Editing an antibody against a spider DUF4219 protein

The surface this antibody covers is mostly helical. It runs from a helix rich in arginine, lysine and tyrosine, across an acidic loop, to a second, polar helix. It belongs to a DUF4219 domain-containing protein from Araneus ventricosus, and the binder is an antibody Fv with a heavy and a light chain.

Target sequence: MDKLEYQAIEKLDASNYNSWCDDVRVILLEKDCWDIVQGTETSPAEGATAKEVRDYRLRKSRAYSIIYLNTEKTHQPLISDTEDARQAWEKLEQHFRPESRA

Starting design: VH: QVQLQQSGSEMARPGASVKLPCKASGDDFEFFSYHWVKQRHGHGPEWIGNIFLLIDKINYAEKFKNKVTLTVDRSSRTVYMHLSRLTSEDSAVYYCTRYEFGFGMDYWGQGTSLTVSS VL: DILMTQTPLSLPVSLGDQASISCRSSQNLDEYNYKNYLEWYLQRPGQSPKLLIYKVSNRASGVPDRFSGSGSGTDFTLKISRVEAEDLGIYYCFQYLNSPGTFGGGTKLEIK

Modelled complex:
């Protein structure tokens, strides 16, 4: 995908989750996909035109694709069973987010 | 308007292979996921697998993993399902659908009726 | 694989009756922080399946408001407030929380 090829970041692996989140968030913001990933934009606006509905659907596909393509191949199976960007983000967070240990 | 054009009928002999087309009309072909569903006479539908074209990601249900191969010809905007080593159990209607996460399978082809007989 | 179990298998009705169809999943279909991923389809005789409901409760385009979906977790319901002749056929629930997608076994809505 041409637009994704303009942005070189380290792909997600076991050692870089926090910096990866920061880097990918910048890409997602630049592509107008961050709100979809965060779950604050879950549908086209009420009364949306056909064009606006189409644009939303394209952005959904793009959002997932950005996350998937920026995940190392060995970790892509964690998210390959979905096509939803929010679900993919949550699955990576669940797997990689450091948890507090008392 | 999105339409998914499938062949109406296909006939094949046991042991052969067949390649079922699903030609998409409409814009943005490459941004969607295309799913395949099998339905034998008198049975419910079964999900076979999908291809997400934007990133060439393919998933299969386990029971179809060694039976089915999904491919795409982007120039003709056609997704193909290849079925190999055909048996009478492969006789069914095969639907292609356009799936969009969060909106479901909102566009269905008319289905291809495959008959495998000697 | 997520097993989807529908009840009843057959639902005889008179036109104008209310109908209720149940779908139960073997796993919770809710994600962290939000619910979705449950769909309902109607297959009329001789036709392709048609999407009725997505995300548990949202009607697809052109679907009459006599259809409503509800539920959460593992238990989901499709209701038809006043059955019309065009509503007869086989209803399927479907999940795609995870690959592979799975359908319920179907509920045939038919005239008594």
């Amino acid at each position: 995908m041409d637009k994704l090829e303009y942005q070189a970041i380290e792909k997600l692996d076991a050692s870089n989750y926090n910096s990866w989140c920061d880097d990918v968030r910048v890409i997602l913001l630049e592509k107008d996909c961050w709100d979809i990933v965060q779950g604050t934009e879950t549908s086209p606006a009420e009364g949306a035109t056909a064009k606006e509905v189409r644009d939303y659907r394209l952005r959904k596909s793009r959002a997932y694709s950005i996350i998937y393509l920026n995940t190392e191949k060995t970790h892509q199976p964690l998210i390959s069973d979905t096509e939803d960007a929010r679900q993919a983000w949550e699955k990576l967070e669940q797997h990689f987010r450091p948890e507090s240990r008392a | 308007q999105v339409q998914l054009q499938q062949s109406g009928s296909e006939m094949a002999r046991p042991g052969a292979s067949v390649k079922l087309p699903c030609k998409a009309s409409g814009d943005d072909f490459e941004f969607f996921s295309y799913h395949w569903v099998k339905q034998r006479h008198g049975h419910g539908p079964e999900w076979i697998g999908n291809i997400f074209l934007l990133i060439d990601k393919i998933n299969y249900a386990e029971k179809f993993k060694n039976k089915v191969t999904l491919t795409v010809d982007r120039s003709s905007r056609t997704v193909y399902m290849h079925l190999s080593r055909l048996t009478s159990e492969d006789s069914a209607v095969y639907y292609c659908t356009r799936y969009e996460f969060g909106f479901g399978m909102d566009y269905w082809g008319q289905g291809t009726s495959l008959t495998v007989s000697s | 694989d997520i097993l989807m179990t529908q009840t009843p298998l057959s639902l005889p009705v008179s036109l104008g009756d209310q109908a209720s169809i149940s779908c139960r999943s073997s796993q919770n279909l809710d994600e962290y922080n939000y619910k979705n991923y449950l769909e309902w389809y109607l297959q009329r005789p001789g036709q392709s399946p048609k999407l009725l409901i997505y995300k548990v409760s949202n009607r697809a385009s052109g679907v009459p408001d006599r259809f409503s979906g509800s539920g959460s977790g593992t238990d989901f319901t499709l209701k038809i407030s006043r059955v019309e002749a065009e509503d007869l056929g086989i209803y399927y629930c479907f999940q795609y929380l995870n690959s592979p997608g799975t359908f319920g076994g179907g509920t045939k809505l038919e005239i008594k």

All structures and binding effects here come from computation, not measurement. Numbering is sequential along each chain. Binder residues are marked heavy or light, and unmarked residues belong to the target. Each mutant is made from, and compared with, the working design, meaning the best so far.

What does light E31F do in CDR-L1?

Prediction: The edit is neutral. The glutamate hydrogen-bonds to target Q87, whereas the phenylalanine lies against Q87, E90 and K91. Packing along these long side chains seems a fair trade for the polar bond. The working design stays as it is.

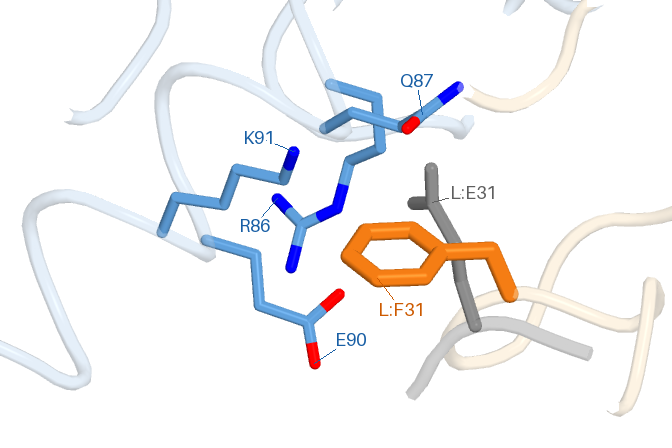
Light E31F near target Q87, E90 and K91, with the old side chain gray, the new one orange and target residues blue. These views use one predicted model apiece and draw its polar contacts as dashes; the text goes by what most predictions agree on, which may be fewer bonds.

How does heavy F52L+I55V+E100D, spanning CDR-H2 and CDR-H3, fare?

Prediction: This mutant is beneficial and becomes the working design. Heavy L52 keeps target Y64 but exchanges S61 for E83. The smaller heavy V55 gives up Y64 while still touching S65, Y68 and L69. Heavy D100 retains the salt bridge to R57 and adds one to K60, a plausible fit for this basic helix. No single edit can be credited from this mutant alone.

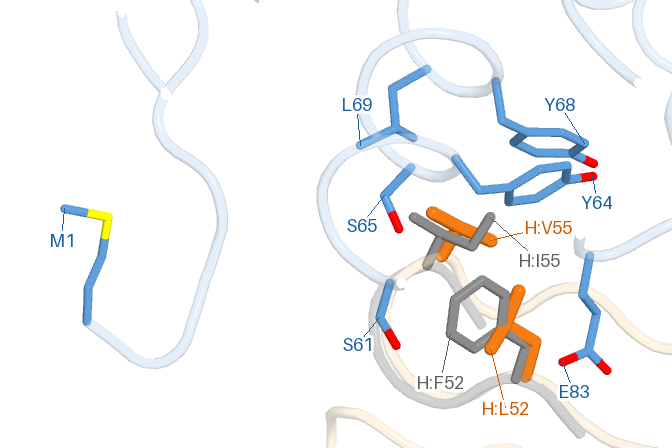
Heavy I55V and F52L, with target S61, Y64, S65, Y68, L69 and E83.

What follows from heavy S33Y in CDR-H1?

Prediction: The substitution is strongly deleterious and is discarded. Serine hydrogen-bonds to target E83, while tyrosine only presses against it. Nearby, heavy L52 loses E83 and heavy L54 loses S61, suggesting that the ring crowds a spot suited to a small polar side chain.

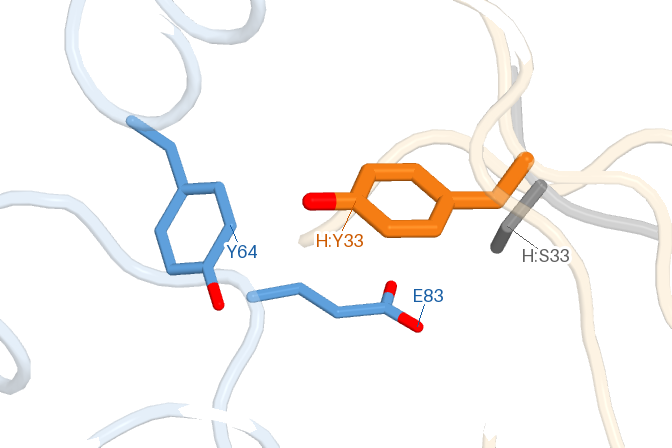
Heavy S33Y beside target Y64 and E83.

What is the effect of light N98D in CDR-L3?

Prediction: It is deleterious, so asparagine stays. The uncharged amide rests against target D81 and hydrogen-bonds to Q87. Aspartate gains a salt bridge to K91 but puts a negative charge beside D81, and the backbone bond from light L97 to Q87 also disappears. Repulsion and lost hydrogen bonds probably outweigh the new ion pair.

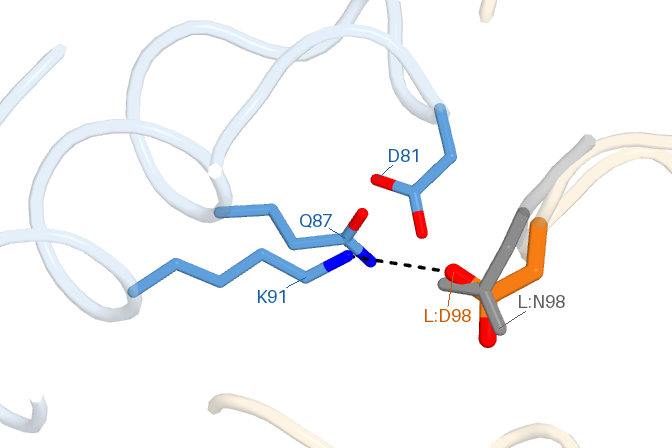
Light N98D with target D81, Q87 and K91.

How does heavy N50K+L54M with light L97Y compare?

Prediction: Together the edits are deleterious, and none is kept. In CDR-H2, heavy K50 replaces a hydrogen bond to target E83 with a salt bridge, and heavy M54 touches S61 and S65 just as leucine does. Light Y97 loses the backbone bond to Q87 and only grazes it. Heavy D106 also loses its salt bridge to R57. The cause cannot be isolated, but pairing a charge with E83 does not guarantee a gain.

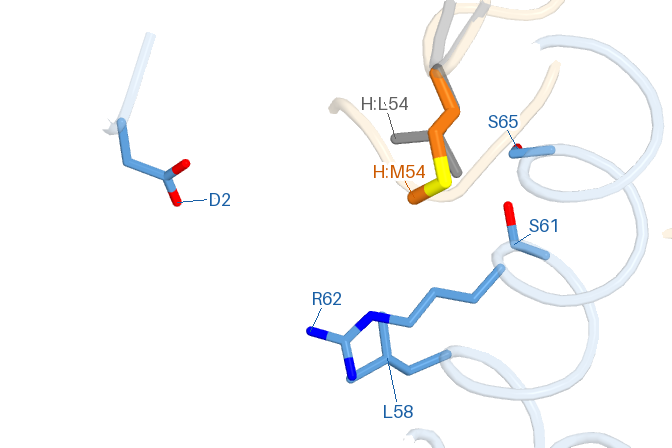
Heavy L54M among target L58, S61, R62 and S65.

What happens with heavy L52F, which restores the starting residue?

Prediction: The reversal is beneficial and enters the working design. Both side chains contact target Y64 and E83, but the broad aromatic ring may fill the space between them better. Heavy K57 also regains a hydrogen bond to the T82 backbone. By inference, the earlier gain came from heavy I55V, heavy E100D or both, despite the leucine.

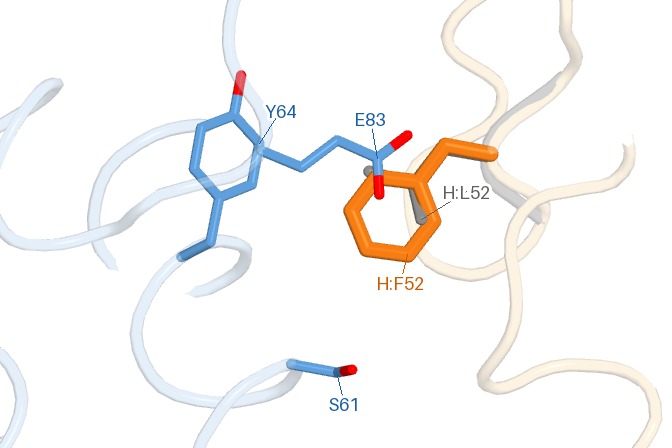
Heavy L52F with target S61, Y64 and E83.

What does light Y32W do in CDR-L1?

Prediction: The effect is neutral, and tyrosine is retained. Tyrosine touches target Q87, and the larger tryptophan extends over E90, K91 and Q94 as well. Covering more of this polar helix does not by itself improve predicted binding.

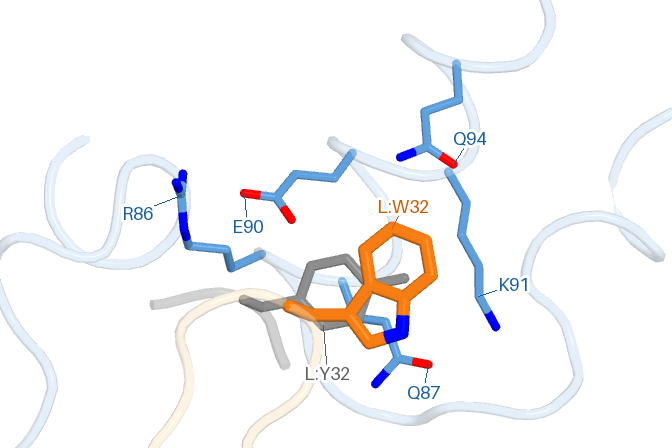
Light Y32W alongside target Q87, E90, K91 and Q94.

How does heavy S33R fare in CDR-H1?

Prediction: This edit is strongly deleterious and is dropped. In place of serine's hydrogen bond to target E83, arginine forms a salt bridge with it and a hydrogen bond to S61. However, heavy D100 loses its pairing with K60, and heavy K57 loses the T82 backbone. Since tyrosine also fares badly here, bulk is the likely problem, even with a complementary charge.

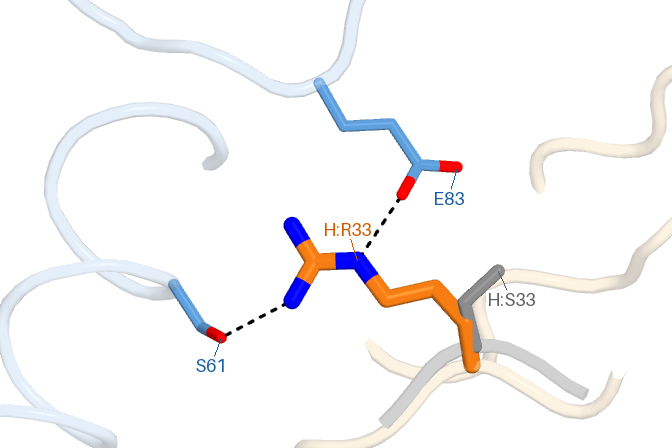
Heavy S33R with target S61 and E83.

What comes of heavy N50H+K57M with light E31F?

Prediction: The combination is beneficial, and all three edits join the working design. Heavy H50 keeps the hydrogen bond to target E83 and adds packing against it, while heavy H35 now bonds to E83 too. Heavy M57 gives up lysine's bonds to the S80 and T82 backbone but still lies against Y64, Y68 and S80, where an uncharged chain may suit the aromatic rings.

Light F31 covers Q87, E90 and K91, whereas glutamate by now has no stable partner. That edit was neutral alone in the starting design, which hints that the heavy edits matter more, without separating them.

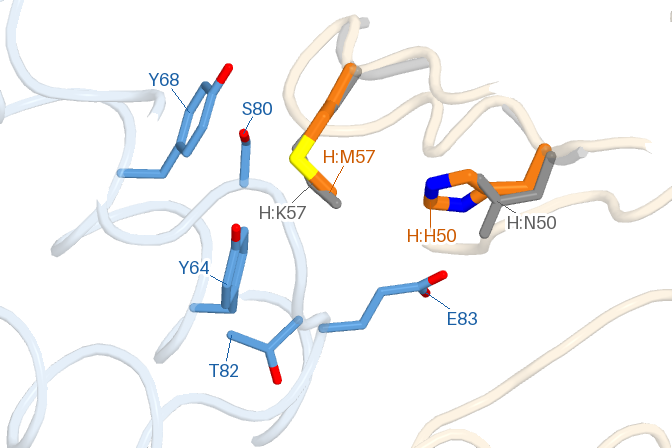
Heavy K57M and N50H with target Y64, Y68, S80, T82 and E83.

What about heavy R98K+F103Y with light L97F, in the two CDR3 loops?

Prediction: These edits are deleterious as a group and are set aside. Heavy K98, like arginine, leaves a positive charge near target R57. Heavy Y103 holds Y56, R57 and K60 but loses phenylalanine's contacts with P44 and V53, a nonpolar patch that may disfavor a hydroxyl. Light F97 preserves the backbone bond to Q87, though light Y34 and Y96 lose hydrogen bonds to R86 and E83, respectively. Any of the edits could contribute.

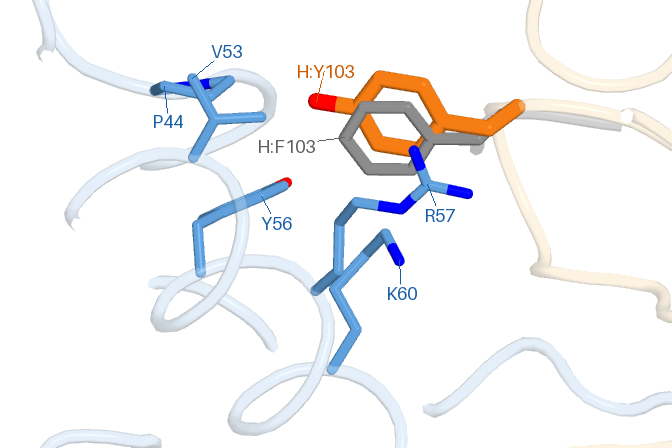
Heavy F103Y with target P44, V53, Y56, R57 and K60.

How does heavy Y99R+F103Y with light Y37S compare?

Prediction: The result is strongly deleterious, leaving the working design unchanged. Heavy Y99 in CDR-H3 leans on target E83, but arginine hardly reaches it despite the opposite charge. Heavy Y103 loses V53 and K60. In CDR-L1, light Y37 hydrogen-bonds to D84 and Q87, and the short serine makes no lasting contact. Removing the tyrosines from this acidic region plausibly hurts, though their shares are unknown.

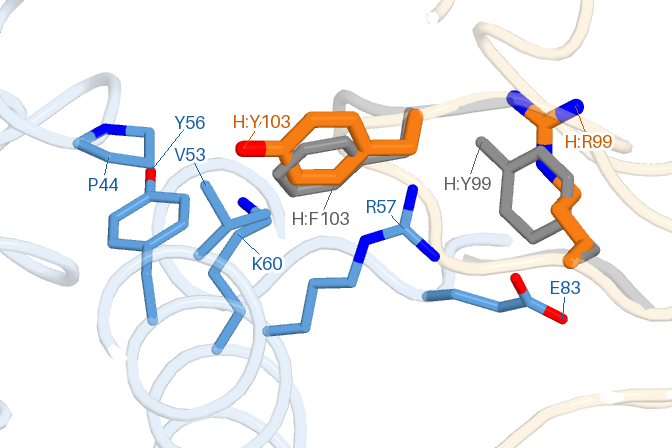
Heavy F103Y and Y99R with target P44, V53, Y56, R57, K60 and E83.

What does heavy D27A+H50Y+F101W do across the three heavy CDRs?

Prediction: This mutant is deleterious and is not carried forward. Heavy D27 only brushes target R54, so alanine removes little direct contact. Heavy Y50 still touches E83, but its hydrogen bond goes to the S80 backbone instead. Heavy W101 keeps phenylalanine's contacts with E83 and D84 and the backbone bond to K60, adding packing on K60. The lost bond to E83 or crowding by larger rings could explain the decline.

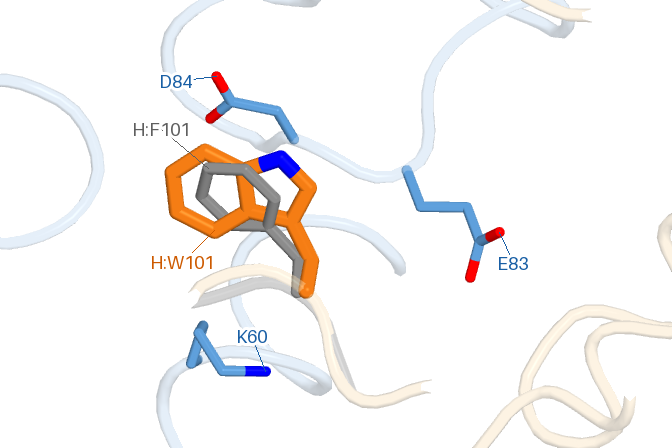
Heavy F101W with target K60, E83 and D84.

What follows from heavy F52L+D106N with light L97F?

Prediction: The set is strongly deleterious, and the working design stands. Heavy L52 keeps target Y64 but loses E83. Heavy N106 in CDR-H3 gives up the salt bridge to R57, and light F97 maintains the backbone bond to Q87. The earlier direct comparison of leucine and phenylalanine makes heavy F52L a likely contributor, though it need not explain the whole loss.

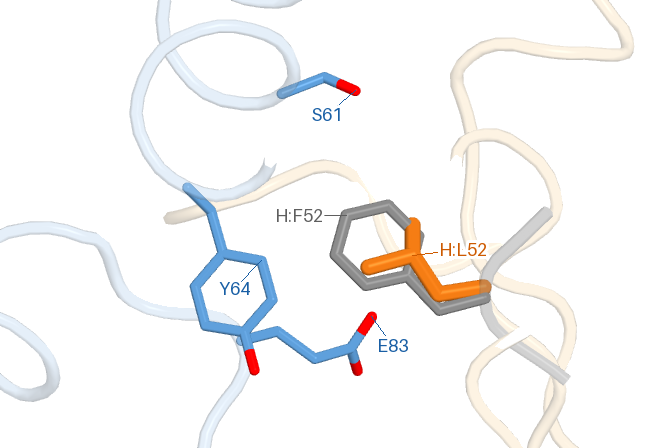
Heavy F52L with target S61, Y64 and E83.

What is the effect of heavy R98E at the base of CDR-H3?

Prediction: Reversing the charge is neutral, so arginine remains. Arginine sits near the like-charged target R57, while glutamate forms a salt bridge with R54. This looks favorable, and the contacts do not explain why no gain appears.

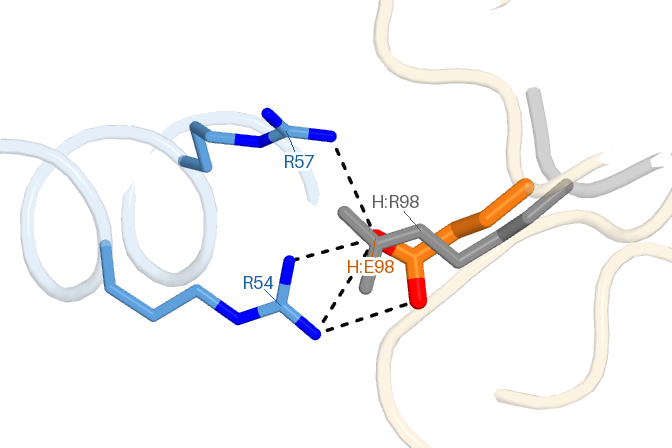
Heavy R98E near target R54 and R57.

How does heavy D106M fare in CDR-H3?

Prediction: It is neutral and is not adopted. Methionine rests against target R57 instead of forming aspartate's salt bridge, and heavy D100 and F101 lose their polar links to K60. The salt bridge at heavy 106 thus seems dispensable, at least when packing replaces it.

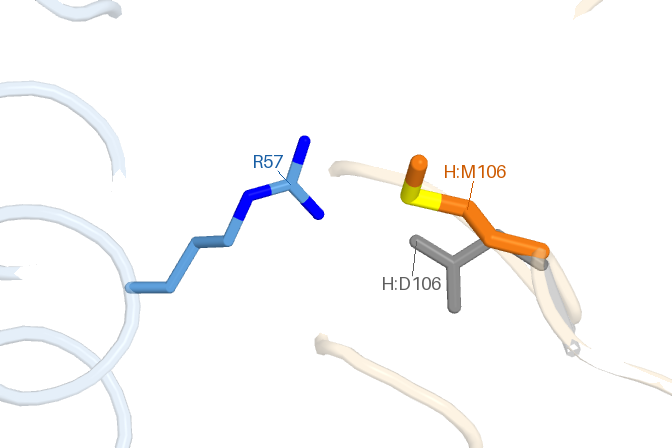
Heavy D106M beside target R57.

What happens with heavy D100Q in CDR-H3?

Prediction: Here the outcome is neutral, and aspartate stays. Its salt bridges to target R57 and K60 give way to glutamine's hydrogen bonds with R57 and S61, plus packing on R57 and K60. An uncharged polar group apparently serves about as well as the acid.

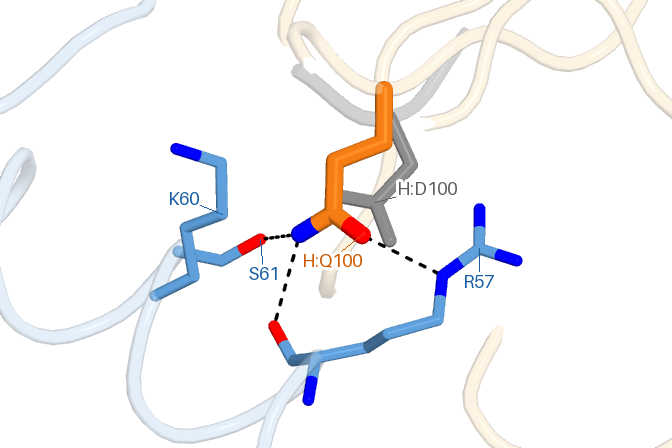
Heavy D100Q with target R57, K60 and S61.

What does light Y32F do in CDR-L1?

Prediction: Removing the hydroxyl is neutral, and the edit is not kept. The ring still touches target E90 but no longer hydrogen-bonds to Q94. Taken with the tryptophan mutant, this suggests that the position tolerates different aromatic rings and that the bond adds little.

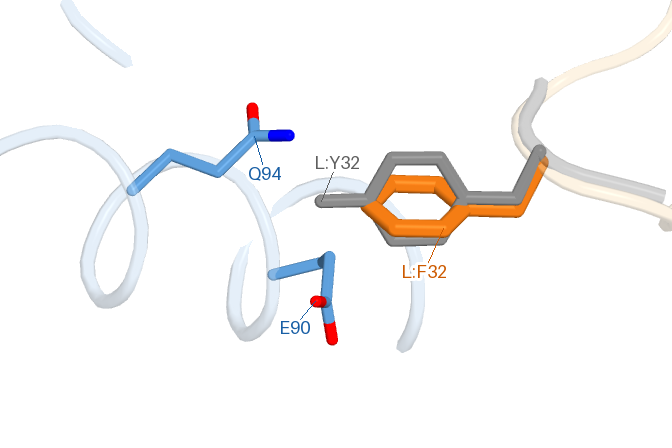
Light Y32F with target E90 and Q94.

The best design overall carries heavy N50H+I55V+K57M+E100D and light E31F. Together these edits are predicted to be strongly beneficial relative to the start, and the interface is modelled with confidence.

Final design: VH: QVQLQQSGSEMARPGASVKLPCKASGDDFEFFSYHWVKQRHGHGPEWIGHIFLLVDMINYAEKFKNKVTLTVDRSSRTVYMHLSRLTSEDSAVYYCTRYDFGFGMDYWGQGTSLTVSS VL: DILMTQTPLSLPVSLGDQASISCRSSQNLDFYNYKNYLEWYLQRPGQSPKLLIYKVSNRASGVPDRFSGSGSGTDFTLKISRVEAEDLGIYYCFQYLNSPGTFGGGTKLEIK

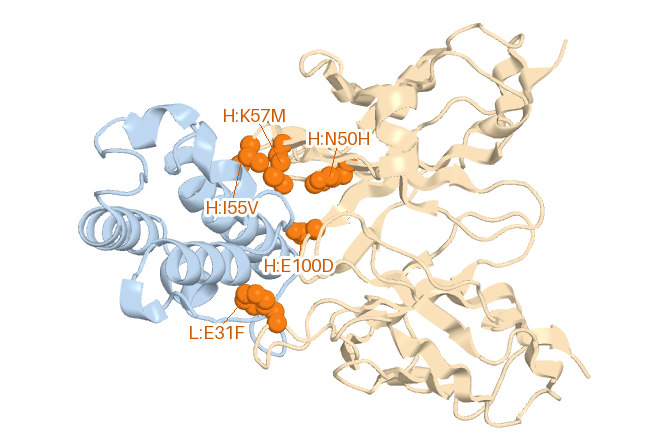
The final complex, with the target pale blue, the binder pale orange and side chains that differ from the start as orange spheres.

What does this target want from a binder? The predictions favor a close-fitting polar pocket around target E83, with a small serine at heavy 33 and hydrogen bonds from heavy H35, heavy H50 and light Y96. Aromatic residues line it: phenylalanine is preferred to leucine at heavy 52, and the best design keeps heavy Y99 and F101, with light Y37 reaching D84. Heavy V55 and M57 give the Y64 and Y68 patch nonpolar partners, although their individual benefits are unresolved.

Along the basic helix, the predictions favor keeping heavy F103 against target P44, V53 and Y56. Acids at heavy 100 and 106 complement R57 and K60, but glutamine and methionine, respectively, do about as well. Light 31 and 32 are similarly tolerant.

The predictions argue against bulk at heavy 33, a negative charge at light 98 beside target D81, and combinations that strip the aromatic contacts around E83 and D84. An extra salt bridge or a larger ring is not enough on its own to expect tighter binding.